Our target is ribulose-5-phosphate 4-epimerase/fuculose-1-phosphate aldolase from Pseudonocardiaceae.

Here is its sequence: MEVDAAGLPTGPGVPSAEAGLHARIAAVSGAGAVVHVHALAPVQAAERWPGGVPLRDLEMLKGFGRAAHDDLVTIPVVQNGQDMRVLGDAFERGYRADTPALIVARHGVYVWGDDLRQARHRLECLEWLLRFVVS

And here is the starting binder: RIEPYTIDILVRDPKTGRLYFARLTVEYDADERPPRDLVIKHEGLEDFTDPDTREALDLLLDQWRLHVRDEAARQ

Predicted starting complex, target first:
């Protein structure tokens, strides 16, 4: 389904209530793909670190294009809500170009990349890392 | 009981810059051990004509199937 910059359908079709945050992420980051899943480990991690989930000295840091000298990456956490403008504004406040992920507390995780292949790879790595830190 | 699990994606066509949204839903029987994939529903996938994007979707779905099975096995 084709959507506009707000995540609303541009042609015939049923609107998706959740496309608004995807569209905001794409607009702010320039990403070619944004993936969202309701995975358990990200939600568990956000309960433990509601201000952001710290990850250090992990393979995922290389996937973010960071130099080897920065061994701490904090995955932003925002509060869940139905208002896509509020969620989008909260995402944007914590956005860093070197951190292509967002956890929505009690909801799930968003990951993005230049294309779907990169976004998928980042999701796989992030899921593994978050399972590790919550274990 | 049938449980759904969803993947929501947005992709940008690199040629046109147009945005496309899709939802994949996997339904599985939560009462079976081990869980068995029953149905995969695709909403909006007809808009993904790019072969590289479709290949990445297949890989994403395979990864997600393993995740669902792993979660069900932990119950």
């Amino acid at each position: 389904m084709e959507v506009d910059a707000a995540g609303l359908p541009t042609g015939p079709g049923v609107p998706s209530a959740e496309a608004g945050l995807h569209a905001r992420i794409a607009a702010v980051s320039g990403a070619g793909a944004v993936v969202h899943v309701h995975a358990l480990a990200p939600v568990q991690a956000a309960e433990r670190w509601p201000g952001g989930v710290p990850l250090r000295d992990l393979e995922m840091l290389k996937g973010f294009g960071r130099a080897a000298h920065d061994d701490l990456v904090t995955i932003p956490v925002v509060q869940n809500g139905q208002d896509m403008r509020v969620l989008g504004d909260a995402f944007e406040r914590g956005y860093r170009a070197d951190t292509p992920a967002l956890i929505v507390a009690r909801h799930g995780v968003y990951v993005w990349g230049d294309d779907l292949r990169q976004a998928r790879h980042r999701l796989e790595c992030l899921e593994w890392l978050l399972r590790f830190v919550v274990s | 009981r049938i449980e759904p699990y969803t993947i929501d994606i947005l992709v940008r066509d690199p040629k046109t810059g147009r945005l496309y949204f899709a939802r994949l839903t996997v339904e599985y029987d939560a009462d079976e051990r081990p869980p068995r994939d029953l149905v995969i529903k695709h909403e909006g996938l007809e808009d993904f004509t790019d072969p590289d994007t479709r290949e990445a979707l297949d890989l994403l779905l395979d990864q997600w199937r393993l995740h669902v099975r792993d979660e069900a096995a932990r119950q």

Every structure and binding effect you will see is computed, and none has been measured.

We begin with asparagine in place of Tyr5, on the binder's first strand, and leucine in place of Tyr20, on its second. Binding-wise, this variant is predicted to be improved. Asn5 only grazes the target's His38, and Leu20 rests against the target's Glu2 as tyrosine did, so these contacts don't explain the gain. Both substitutions carry forward into our reference, the best design so far.

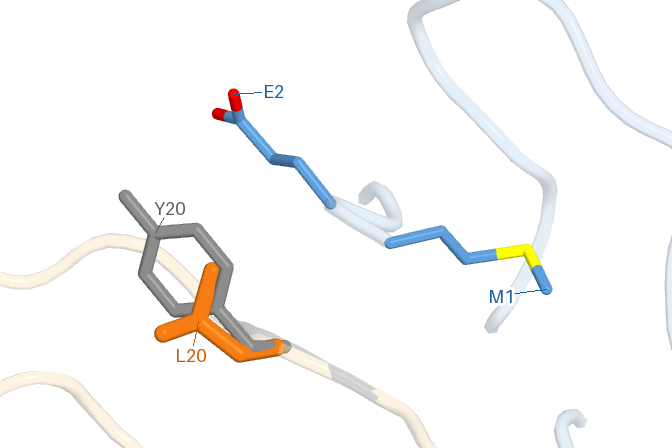
Leucine in place of Tyr20 beside Met1 and Glu2, with the old side chain gray, the new one orange and target residues blue. Each close-up shows one of several predicted models, with close polar atoms joined by dashes; the discussion ignores those that don't recur across predictions.

On the binder's helix, we try leucine in place of His67 and aspartate in place of Glu71. This variant should, by prediction, bind more tightly than the reference. Position 67 trades a hydrogen bond to the target's Arg131 for packing against its Ala39 and Glu127. The shorter Asp71 keeps a salt bridge to Arg131, and also packs on the target's Leu40 and hydrogen-bonds to its backbone. Either change could help, and this becomes the reference.

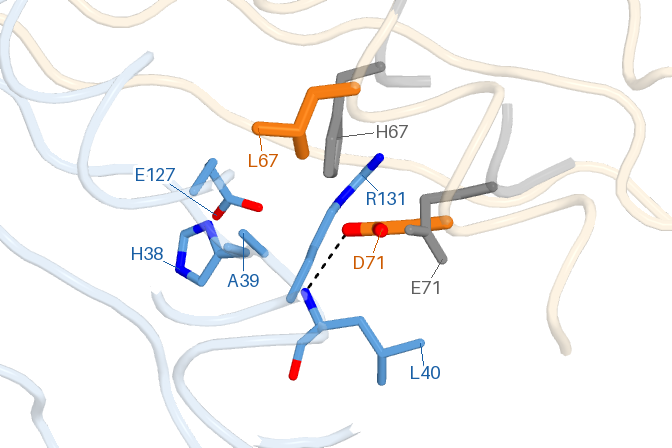
Leucine in place of His67 and aspartate in place of Glu71, with target residues His38, Ala39, Leu40, Glu127 and Arg131.

Now take lysine in place of Leu20 and, on the third strand, histidine in place of Glu43. With both present, the binder's hold is expected to loosen. Lysine packs on the target's Glu2 but forms no salt bridge, despite the opposite charge. His43 loses glutamate's hydrogen bond to the target's Ser16. We keep the reference.

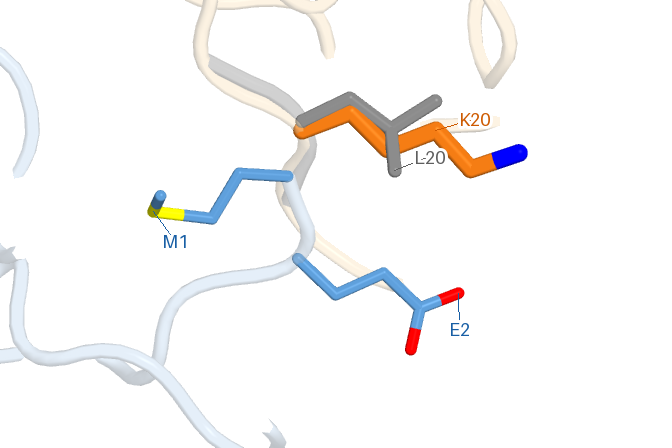
Lysine in place of Leu20, with the target's Met1 and Glu2.

Back on the helix, phenylalanine in place of Leu60 and asparagine in place of Leu67 make a far poorer predicted binder than the reference. The ring still meets the target's Val35 and Arg120, but exchanges its Leu116 for Leu123. Polar Asn67 makes no lasting contact. Lost packing is a plausible cause, though we can't apportion it.

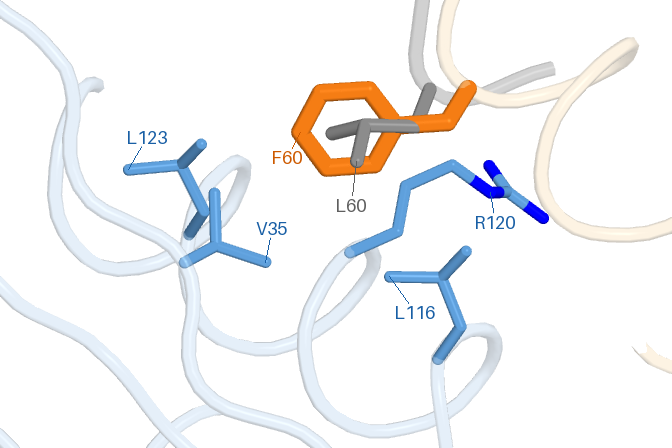
Phenylalanine in place of Leu60, with the target's Val35, Leu116, Arg120 and Leu123.

With lysine in place of Leu57 and proline in place of Leu67, both helical positions, predicted binding is impaired. Position 57 lets go of the target's Leu116, position 67 leaves its Ala39 and Glu127, and the binder shifts. Proline lacks the backbone hydrogen a helix needs, which may add to the cost.

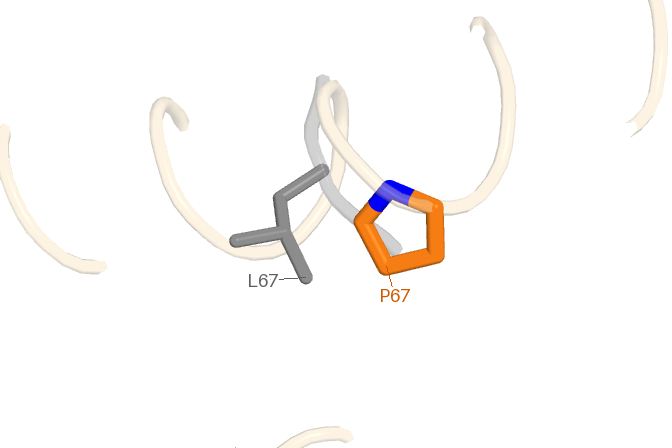
Proline in place of Leu67, with the old binder laid onto the new pose and no target residue near enough to draw.

On the second strand, consider tyrosine in place of Phe21 and histidine in place of Arg23. This variant is expected to bind about as well as the reference. Tyrosine retains the ring's packing against the target's Val3, Ala19 and His22, and adds a hydrogen bond to its Ser16. Position 23 moves from the target's Ala17 to Ser16. The pair seems tolerated, but we don't adopt it.

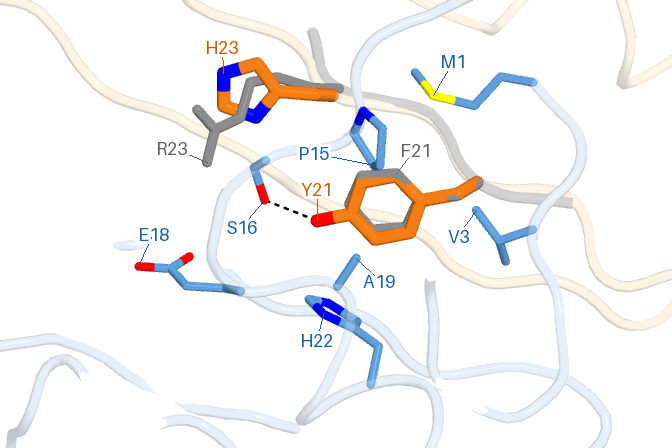
Tyrosine in place of Phe21 and histidine in place of Arg23, with target residues including Val3, Ser16, Ala19 and His22.

Given alanine in place of Leu60 and methionine in place of Asp70, both on the helix, the modelled hold loosens greatly. Alanine still touches the target's Arg120 but no longer reaches its Val35 or Leu116. Asp70 only brushed the target's Arg131, and methionine finds no steady partner. I suspect the hydrophobic gap at 60.

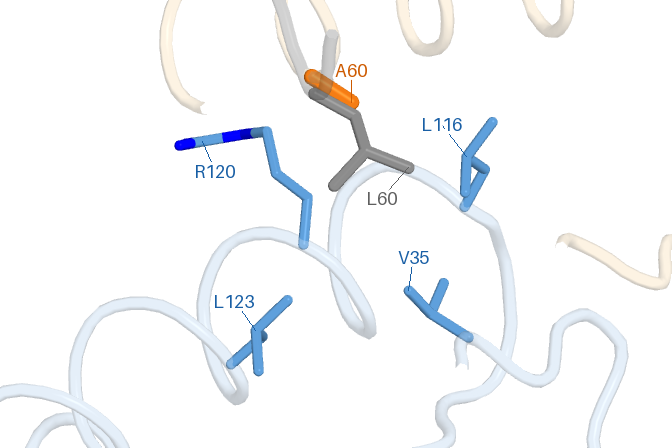
Alanine in place of Leu60, with the target's Val35, Leu116, Arg120 and Leu123.

Relative to the reference, alanine in place of Leu10, on the first strand, and threonine in place of Phe21 give a poorer predicted binder. Both positions keep their backbone hydrogen bonds to the target. But Ala10 stops packing on the target's Val34, and Thr21 gives up the ring's packing. Strand pairing apparently benefits from hydrophobic bulk alongside it.

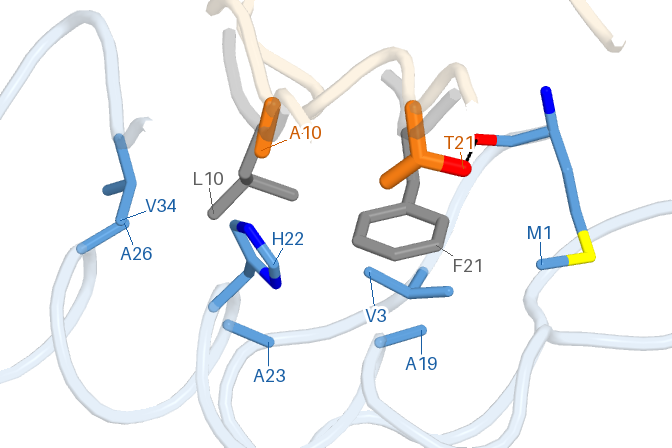
Alanine in place of Leu10 and threonine in place of Phe21, with target residues including Val3, Ala19, His22 and Val34.

Next come tyrosine in place of Leu20 and glutamate in place of Asp71, both starting residues. Predicted binding is severely impaired. Tyrosine packs on the target's Glu2 as before. The longer glutamate loses the target's Leu40 and Arg131 and lies near its Glu127, where like charges may repel.

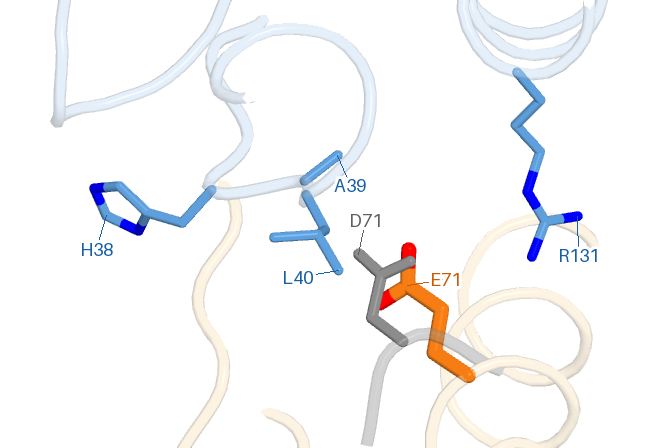
Glutamate in place of Asp71, with the target's His38, Ala39, Leu40 and Arg131.

A helix carrying isoleucine in place of Ala56 and serine in place of Asp71 is expected to bind less tightly than the reference. Isoleucine adds the target's Arg120 to alanine's contacts with Leu116 and Arg117, but the neighbouring binder residue Glu55 loses its salt bridge to Arg117. Small, neutral Ser71 holds neither the target's Leu40 nor its Arg131. Either site could be responsible.

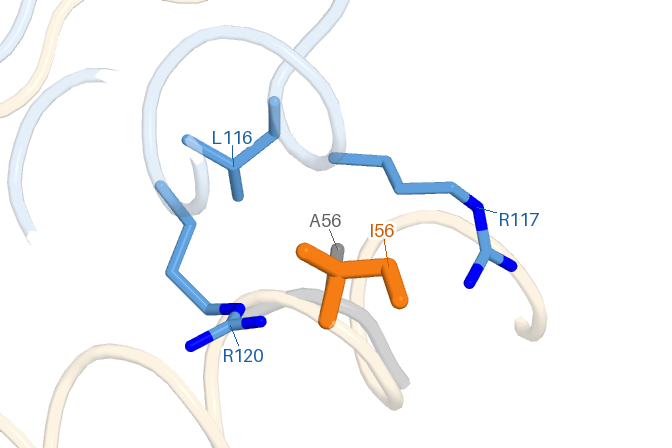
Isoleucine in place of Ala56, with the target's Leu116, Arg117 and Arg120.

Provided we have tryptophan in place of Phe21 and tyrosine in place of Asp71, the predicted hold loosens sharply. The larger ring at 21 reaches the target's Pro15 and Ser16 but leaves its Ala17 and His22. Tyr71 packs on the target's Leu40 without aspartate's hydrogen bond or salt bridge. Added bulk seems a poor substitute for those interactions.

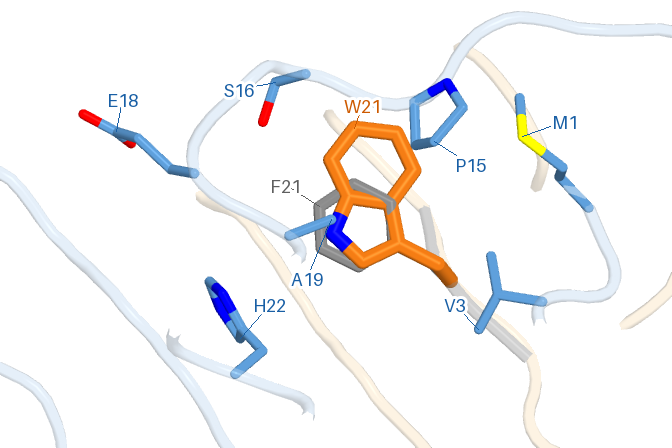
Tryptophan in place of Phe21, with target residues including Val3, Pro15, Ser16 and His22.

Lysine in place of Arg23 and asparagine in place of Glu43, on the second and third strands, yield a poorer binder in the prediction. Position 23 stays positive but stops packing on the target's Ala17. Asn43, like histidine earlier, misses the hydrogen bond to the target's Ser16, hinting that glutamate's reach or charge matters.

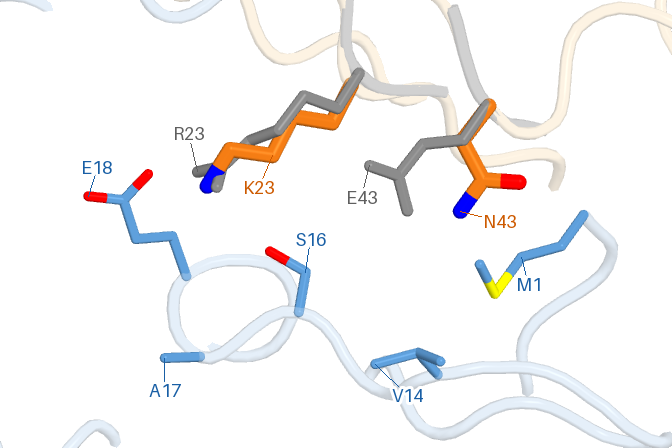
Lysine in place of Arg23 and asparagine in place of Glu43, with the target's Met1, Val14, Ser16, Ala17 and Glu18.

With glycine in place of Glu3, on the first strand, and tyrosine in place of Leu20, computed binding is greatly impaired. Position 3 has no steady target contact either way, and position 20 still packs on the target's Glu2, so the local contacts offer no explanation. Both returns to tyrosine fare badly, which suggests leucine is preferable, although neither isolates it.

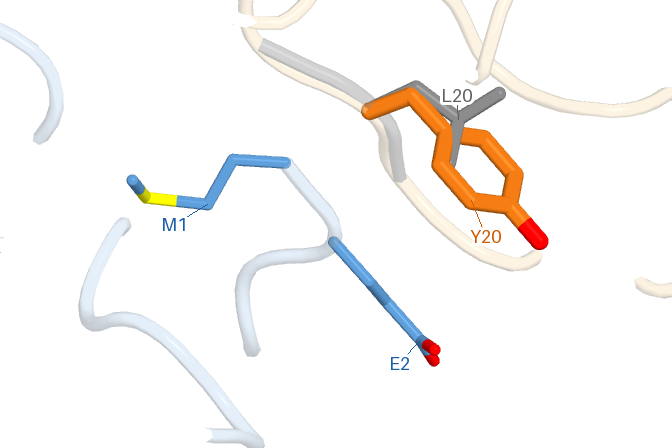
Tyrosine in place of Leu20, with the target's Met1 and Glu2.

Take valine in place of Phe21 and, on the helix, tyrosine in place of Leu59. We expect this variant to bind less tightly than the reference. Tyr59 leans on the target's Arg120, which leucine hardly touched. Valine packs on the target's Met1 and Val3 but falls short of its Ala17, Ala19 and His22, probably the greater effect.

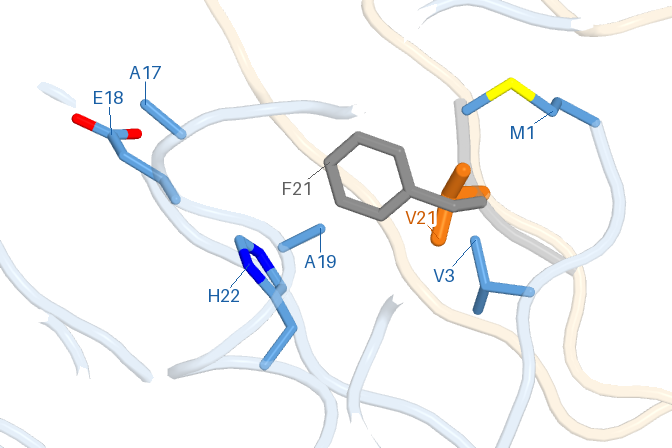
Valine in place of Phe21, with the target's Met1, Val3, Ala17, Glu18, Ala19 and His22.

With isoleucine in place of Leu10 and, on the second strand, methionine in place of Leu19, the modelled hold loosens. Backbone pairing survives, but position 10 stops packing on the target's Val34 and position 19 on its Val3. All these side chains are hydrophobic, so shape is the likely issue.

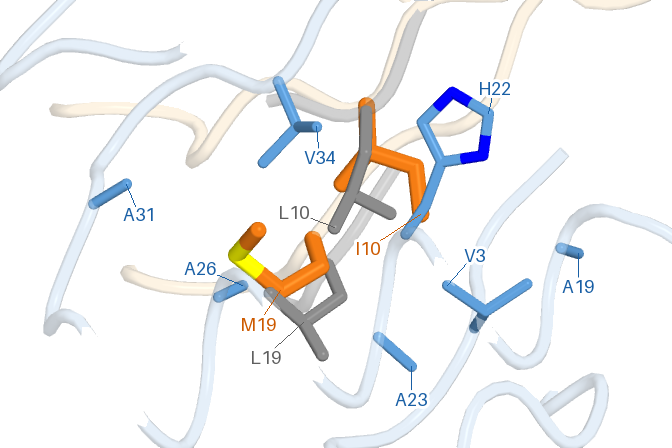
Isoleucine in place of Leu10 and methionine in place of Leu19, with target residues including Val3, His22 and Val34.

On the helix, isoleucine in place of Leu61 and glutamate in place of Asp71 make a poorer predicted binder than the reference. Neither residue at 61 steadily touches the target. This time glutamate keeps the target's Leu40, yet again misses its Arg131. Glutamate did form that bridge in an earlier design, so aspartate's apparent advantage is holding both partners together.

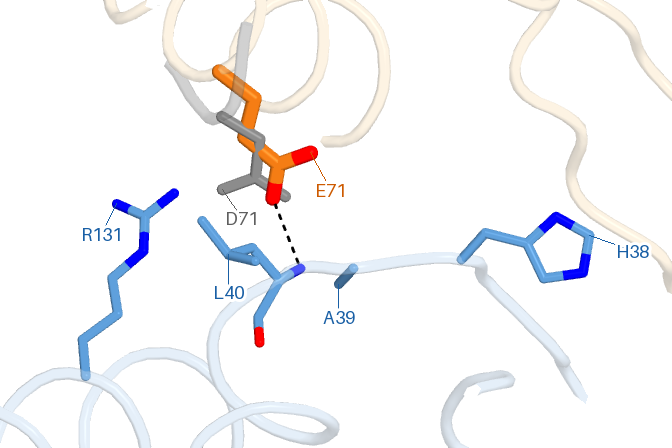
Glutamate in place of Asp71, with the target's His38, Ala39, Leu40 and Arg131.

The best design is therefore our second variant, carrying Asn5, Leu20, Leu67 and Asp71. It is predicted to bind far better than the start, with a confidently modelled interface.

Here is its sequence: RIEPNTIDILVRDPKTGRLLFARLTVEYDADERPPRDLVIKHEGLEDFTDPDTREALDLLLDQWRLLVRDDAARQ

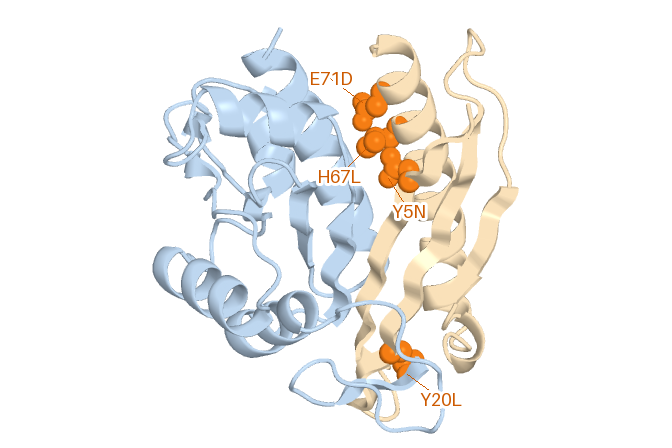
The final complex, with the target pale blue, the binder pale orange and the changed side chains as orange spheres.

So what does this target want? Substitutions came in pairs, so single-position preferences are inferences. The predictions favor backbone pairing of the binder's first strand with the target's Gly32, Val34 and His36, and of its second with the target's Met1 and Val3. Leucines at binder positions 10 and 19 support that pairing, along with phenylalanine or perhaps tyrosine at 21. Leucine appears preferable at 20, and glutamate at 43 reaches the target's Ser16.

Along the helix, they favor leucines at 57 and 60 against the target's hydrophobic Leu116 and Val35, leucine at 67 against its Ala39 and Glu127, and aspartate at 71 joining its Leu40 and Arg131. They argue against shrinking the side chains at 10, 21 or 60, enlarging 60, putting asparagine or proline at 67, and replacing Asp71, even with another acid.